# Mutating a minibinder against a TFIIS N-terminal domain-containing protein

Target, a TFIIS N-terminal domain-containing protein from Euteleostomi: MEDEVIPIAKKMDKMVQKKNAAGALDLLKELKNIPMTLELLQSTRIGTSVNAIRKQSTDEEVTSLAKSLIKSWNKLLGGPSTDKD

Starting binder: SEEEFDEAIRLARKKGLHNLARRIEEMKEVAEVAEEDDDFTDFIATFLRAIVNILKSGGSDAALKELERKVQVAFDMYGDDFEEAKKKKKKKQ

Predicted structure:
Amino acid sequence: MEDEVIPIAKKMDKMVQKKNAAGALDLLKELKNIPMTLELLQSTRIGTSVNAIRKQSTDEEVTSLAKSLIKSWNKLLGGPSTDKD
Amino acid sequence: SEEEFDEAIRLARKKGLHNLARRIEEMKEVAEVAEEDDDFTDFIATFLRAIVNILKSGGSDAALKELERKVQVAFDMYGDDFEEAKKKKKKKQ
């Protein structure tokens, strides 16, 4: 799983630098198919890269998908999941 | 609410979780300058309630370690948003 996410994070950082909305959209679609975990968010820092795209992009498709991913990952951080069996 | 933030800070300090207490203080600053329609501030409010619940329940060492990991990831992911909130607070002073 890290082997799939780390390359995407690196490519996304490049898309942010180049303001390449089309490239960012394709990478976001790839991310949607990867089951995310807290460990992956921590080790790959993909959340930081996606949030940067959400804040910088003017493309509505890109920002909408980035927001959706971030909201799904927020559940891993602060959702109703508590330390209960 | 402001009471929830202050209670969470006190509980974290009592448990010796000083890094967590500092992070909760930073989240309190975000909540003080927040606009209601901001996805970031909605997340912070929800996240803080989860933190308070864990601290009040006397969370296990494993639960507290996981909580600290979640806090670190949140601050990494939303780093720019936290910095923007700090600027808003200084403008209100």

All structures and binding effects here are model predictions, and experiments could show something different.

## Design 1: F43Y, A74P, E84V

This variant is predicted to engage the target far less strongly than its parent, the starting binder, which is retained. In the parent, F43 on helix 3 rests against target N74 and L77. On helix 4, A74 grazes target L77 and E84 forms a salt bridge with target K55. The variant cannot be placed reliably, so its contacts are unknown. Proline lacks the backbone NH that a helix needs, making A74P a plausible but unproven cause.

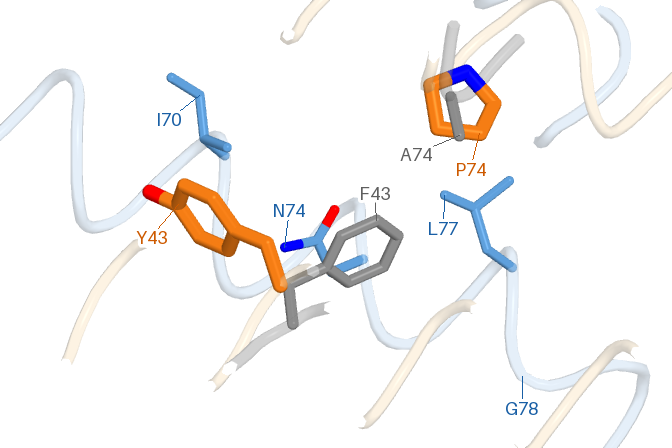
F43Y and A74P near target I70, N74, L77 and G78, with old side chains gray, new ones orange and target residues blue. Dashes in these pictures mark polar contacts in a single prediction; the description keeps to bonds found in a majority of the models.

## Design 2: I44L

The predicted effect of I44L on binding, judged against the parent, is neutral. Neither isomer keeps a steady target contact from this helix 3 position, which probably explains the tolerance. Binder R69 loses its packing against target Q42 at no evident cost. The parent stays.

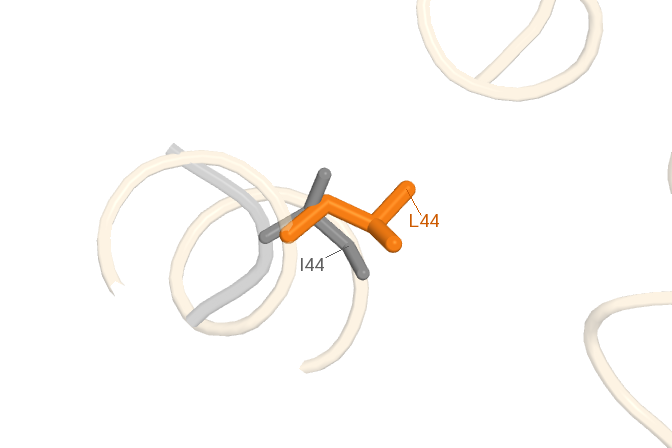
I44L, with no target residue close enough to draw.

## Design 3: R69Q, D76E, E84L

Set against the parent, this variant is indistinguishable in computed binding and is not kept. Three helix 4 positions give up salt bridges: 69 with target E39, 76 with target R45 and 84 with target K55. Binder Q69 and Q72 now hydrogen-bond to target Q42, while E76 preserves the backbone hydrogen bond to target T48. The new bonds may compensate, or the lost charge pairs may contribute little.

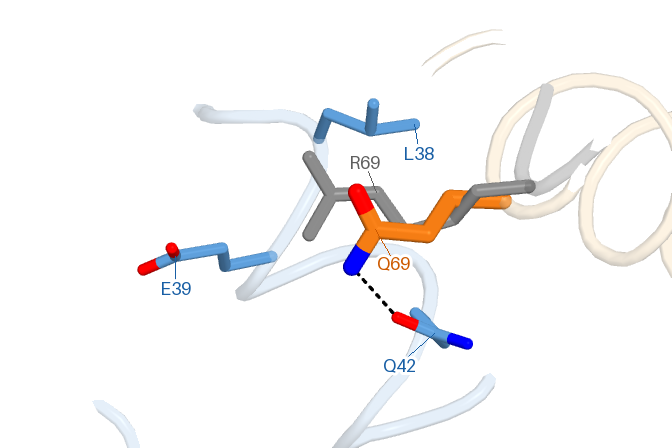
R69Q beside target L38, E39 and Q42.

## Design 4: D80G

The D80G variant is predicted to bind about as well as the parent. D80 on helix 4 lies against target K55 without forming a salt bridge, and glycine only brushes that lysine. The aspartate's contact appears dispensable, but the mutation is not carried forward.

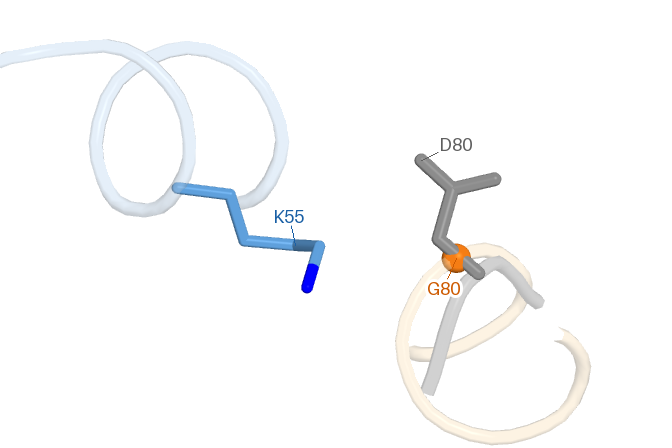
D80G next to target K55.

## Design 5: E2L, F47L, L48G

Where these mutations are made, predicted affinity is preserved. Binder positions 2 (helix 1) and 48 (helix 3) have no steady target contact before or after. F47 on helix 3 leans on target L77, whereas the smaller leucine only skims target L77 and G78. An aromatic ring seems optional here. The parent is unchanged.

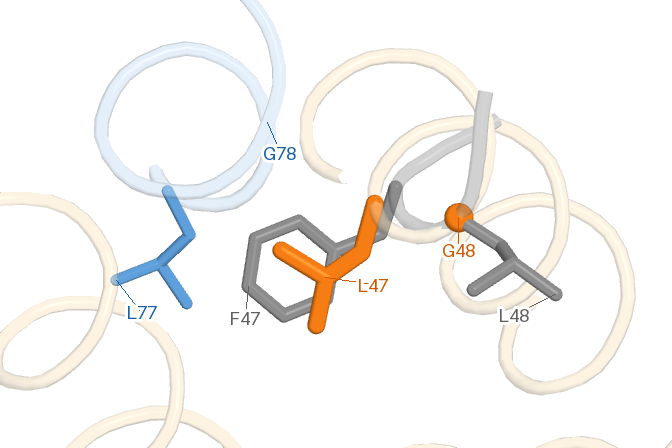
F47L and L48G with target L77 and G78.

## Design 6: F47M, K70R

The modelled interaction with the target is unaffected, so the parent stands. Binder M47 keeps the nonpolar contact with target L77. On helix 4, R70 spans target L38 and L77 as lysine does, adding a hydrogen bond to the L77 backbone. Binder D39 gains a salt bridge with target R54, and A74 settles against target L77. However, binder F43 leaves target N74 and L77, and Y78 leaves target I70. These changes may cancel.

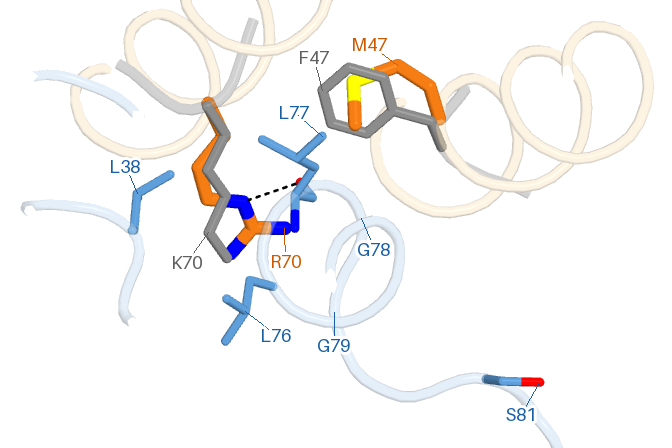
K70R and F47M near target L38, L76, L77 and G78.

## Design 7: A74R

The A74R variant is predicted to engage the target less strongly than the parent and is dropped. Where alanine just reaches target L77, arginine presses against it and hydrogen-bonds to the backbone of target N74. Meanwhile, binder F43 loses target N74 and L77, and F47 also loses L77. The long, charged side chain seems to crowd out both rings, a loss its own contacts do not repay.

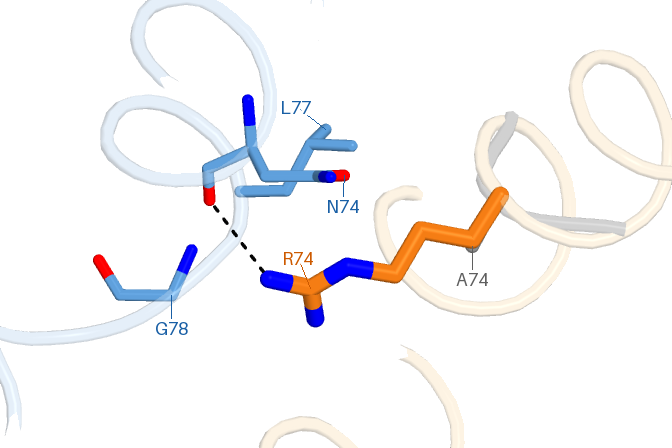
A74R beside target N74, L77 and G78.

## Design 8: A85L

Judged against the parent, the computed effect of A85L is neutral. Neither residue at this helix 4 position makes steady contact with the target, so the extra nonpolar surface presumably finds no partner there. Alanine stays.

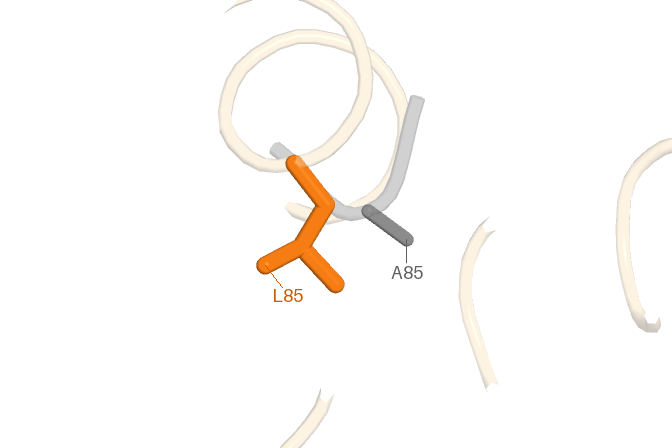
A85L, with no target residue within drawing range.

## Design 9: A50E

The A50E variant proves indistinguishable from the parent in predicted binding. On helix 3, glutamate turns alanine's glancing contact with target G78 into a fuller one, but its charge finds no salt bridge. Reaching G78 is apparently not enough by itself, and the mutation is set aside.

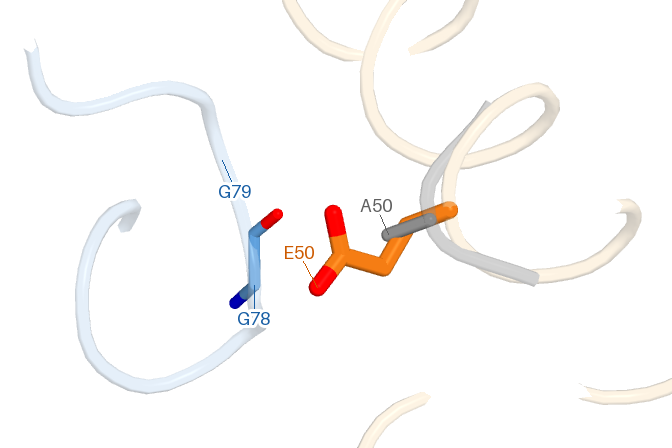
A50E near target G78 and G79.

## Design 10: R69S, D76Y, M77Q

This variant is expected to bind about as well as the parent, which remains. Binder S69 loses the salt bridge to target E39 and hardly reaches target L38 and Q42, though binder Q72 gains a hydrogen bond to Q42. Y76 replaces the salt bridge to target R45 with packing and a hydrogen bond. Q77 keeps methionine's contact with target G47 and backbone bond to target N51, and adds a hydrogen bond to target N74. Binder Y78 loses target I70, and D81 loses its salt bridge to target R54. This face of helix 4 seems to accept several polar arrangements.

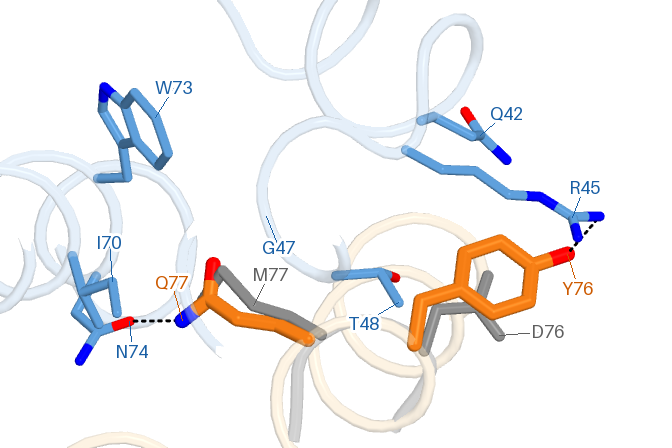
M77Q and D76Y among target R45, G47, T48 and N74.

## Design 11: F43R

With F43R, predicted affinity slips, and the parent is kept. The ring's contacts with target N74 and L77 vanish, and arginine puts a positive charge close to target K71. Binder D81 also loses its hydrogen bond to target N51. Repulsion and lost packing probably outweigh the gains of binder M77 against target W73 and L77, and of binder K70 with the target L77 backbone.

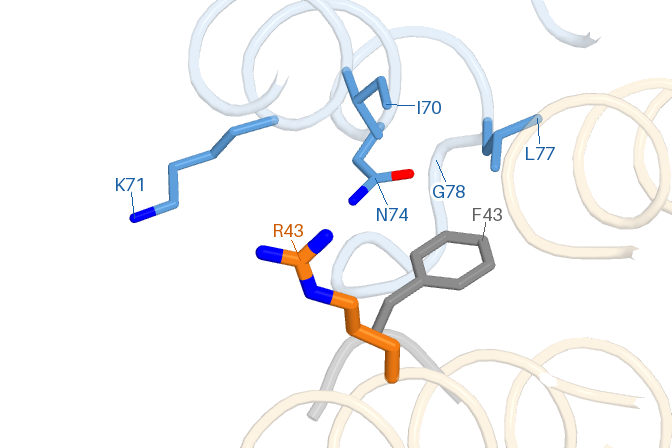
F43R near target I70, K71, N74 and L77.

## Design 12: A63Q, D76E, Y78H

The predicted interaction benefits, and this design becomes the parent. All three mutations lie on helix 4. Position 63 has no steady target contact either way. E76 keeps the backbone bond to target T48 but lacks the salt bridge to target R45. The smaller H78 retains the hydrogen bond to target N74 while giving up target I70. These contacts do not explain the gain, and no single mutation can be credited.

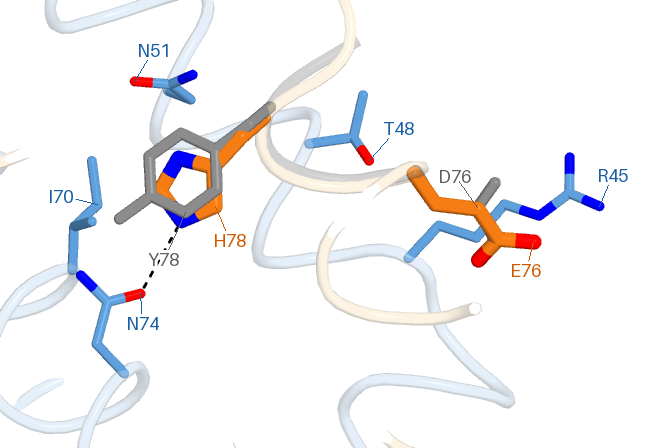
Y78H and D76E with target R45, T48, N51, I70 and N74.

## Design 13: F43T, Q63Y, E84A

This variant is predicted to engage the target less strongly than the new parent and is discarded. The short T43 loses target L77 and scarcely reaches target N74, which binder F47 now contacts. Y63 gains target S81, while A84 gives up the salt bridge to target K55. Binder D39 loses its salt bridge to target K71, and D80 parts from target K55. Removing the ring at 43 may contribute, as in design 11, but is not tested alone here.

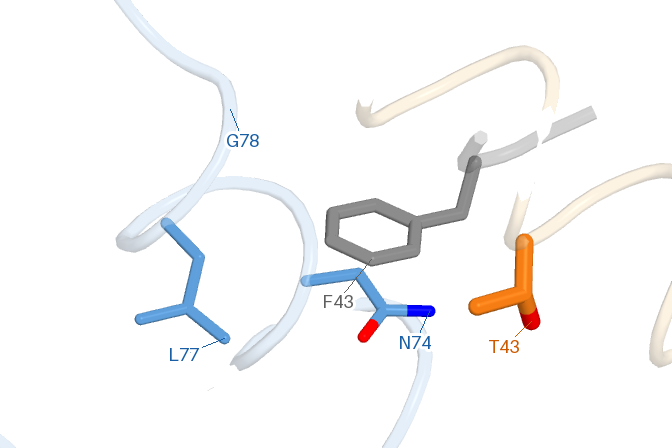
F43T beside target N74, L77 and G78.

## Design 14: D39E, M77Q, D81M

The predicted effect on binding is a large reduction, so the parent holds. On helix 3, E39 lies against target K67 and no longer pairs with target K71. Q77 trades this parent's contacts with target I70 and W73 for a hydrogen bond to target N74. The uncharged M81 loses the hydrogen bond to target N51 and the salt bridges to target R54 and K55, although binder D80 now pairs with K55. Since M77Q is tolerated in design 10, the lost acidic contacts are the likelier cause, though the parents differ.

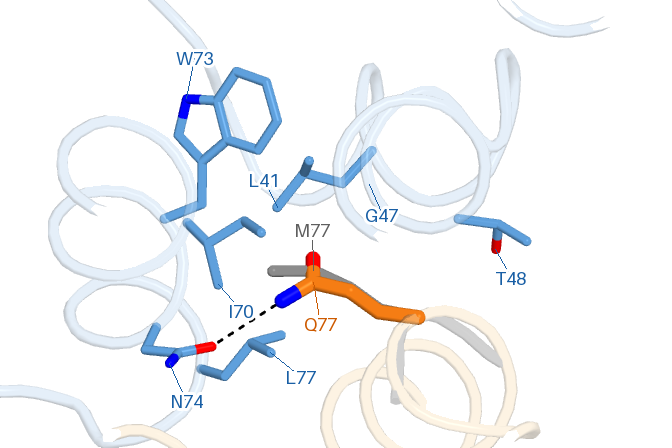
M77Q among target G47, I70, W73 and N74.

## Design 15: E66R

Set against the parent, the E66R variant is indistinguishable in modelled binding. Glutamate on helix 4 grazes target L38. Arginine lies more fully against that leucine but forms no salt bridge, and the added packing appears to count for little. The parent keeps E66.

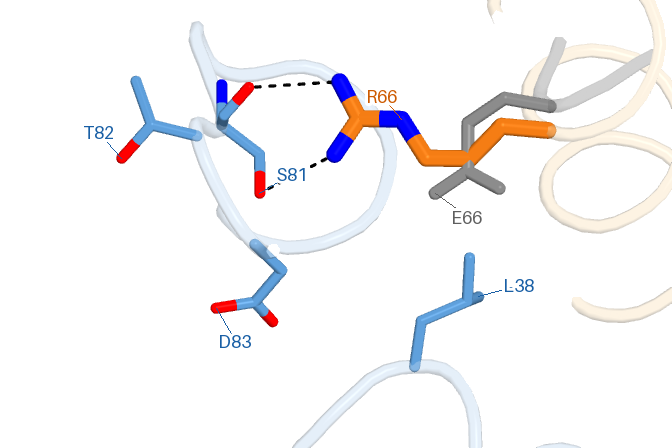
E66R with target L38, S81, T82 and D83.

## Design 16: A50H, V52A

This variant is predicted to bind more avidly than the parent and replaces it. On helix 3, H50 rests against target G78, which alanine only brushes. Position 52 has no steady target contact before or after. A ring may suit the exposed backbone at G78 better than the glutamate of design 9, or V52A may adjust the binder's own packing. This design cannot separate the two.

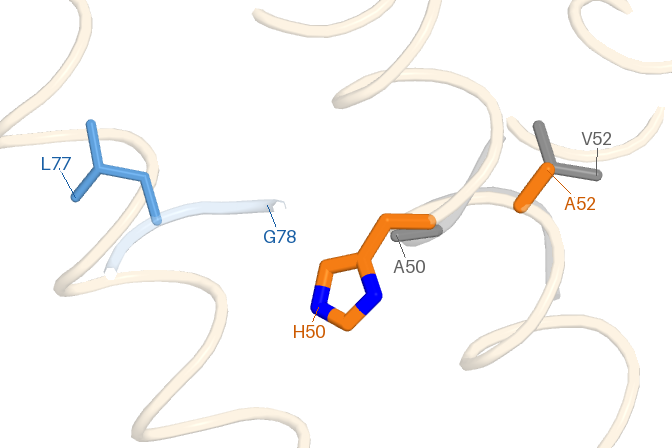
A50H and V52A near target L77 and G78.

## Design 17: L48A

Where L48A is made, computed affinity is preserved. Neither side chain keeps a target contact from this helix 3 site, consistent with the tolerance of glycine in design 5. Leucine is retained.

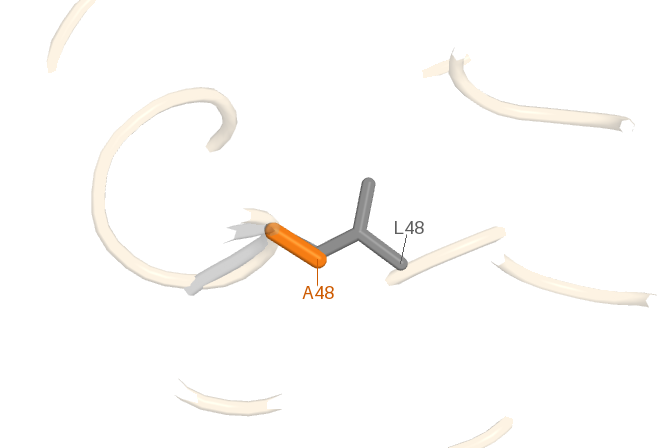
L48A, with no target residue near enough to show.

## Design 18: E66R

On the parent carrying A50H and V52A, the predicted interaction benefits from E66R, and the mutation is kept. Arginine again lies along target L38, while binder R69 loses that contact. This time R66 also forms a salt bridge with target E39, which plausibly accounts for the difference from design 15. The contacts do not show why it forms only on this parent.

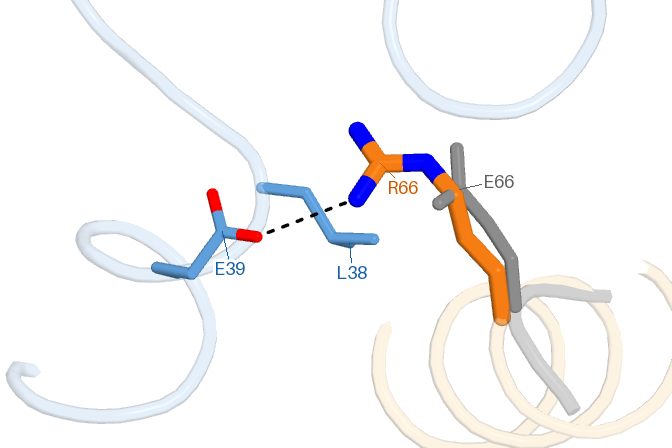
E66R beside target L38 and E39.

## The resulting binder

Design 18 is the best overall, carrying A50H, V52A, A63Q, E66R, D76E and Y78H. Its predicted binding is far better than that of the starting binder, and its interface is modelled with confidence.

Final sequence: SEEEFDEAIRLARKKGLHNLARRIEEMKEVAEVAEEDDDFTDFIATFLRHIANILKSGGSDAQLKRLERKVQVAFEMHGDDFEEAKKKKKKKQ

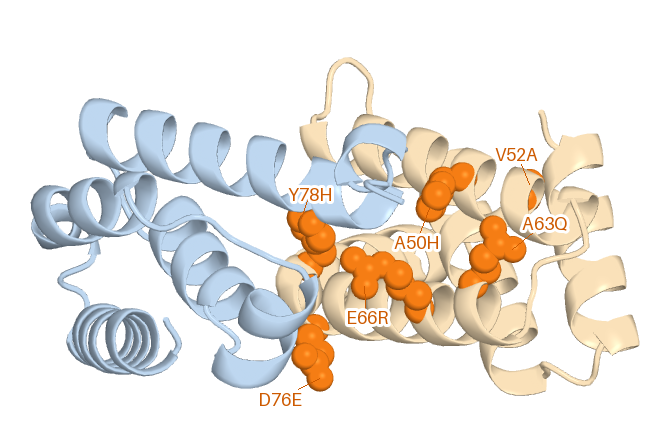
The final complex, with the target pale blue, the binder pale orange and side chains that differ from the start as orange spheres.

## What the target wants

The predictions favor nonpolar cover for target L38, L41 and L77, supplied by binder F43, F47, V73 and the aliphatic stem of K70. Phenylalanine is the best-supported choice at 43, while 47 tolerates leucine or methionine in the combinations tried. Binder 74 seems best left as alanine. H50 against target G78 and H78 bonded to target N74 are both favored, though only alongside other mutations.

Around this patch, the predictions favor complementary charges. Binder R66 and R69 meet target E39, D39 meets target K71, and D81 meets target R54 and K55 while hydrogen-bonding to target N51. Binder 76 and 77 bond through the backbone to target T48 and N51, and accept some side-chain variation. The salt bridges from binder 69, 76 and 84 appear replaceable, although all are present in the final model, including E76 with target R45.

The predictions argue against arginine at binder 43, near target K71, and against a bulky residue that displaces the rings from binder 74. With less certainty, they also disfavor proline at 74, a small residue at 43, and losing the acidic contacts of 39 and 81 together.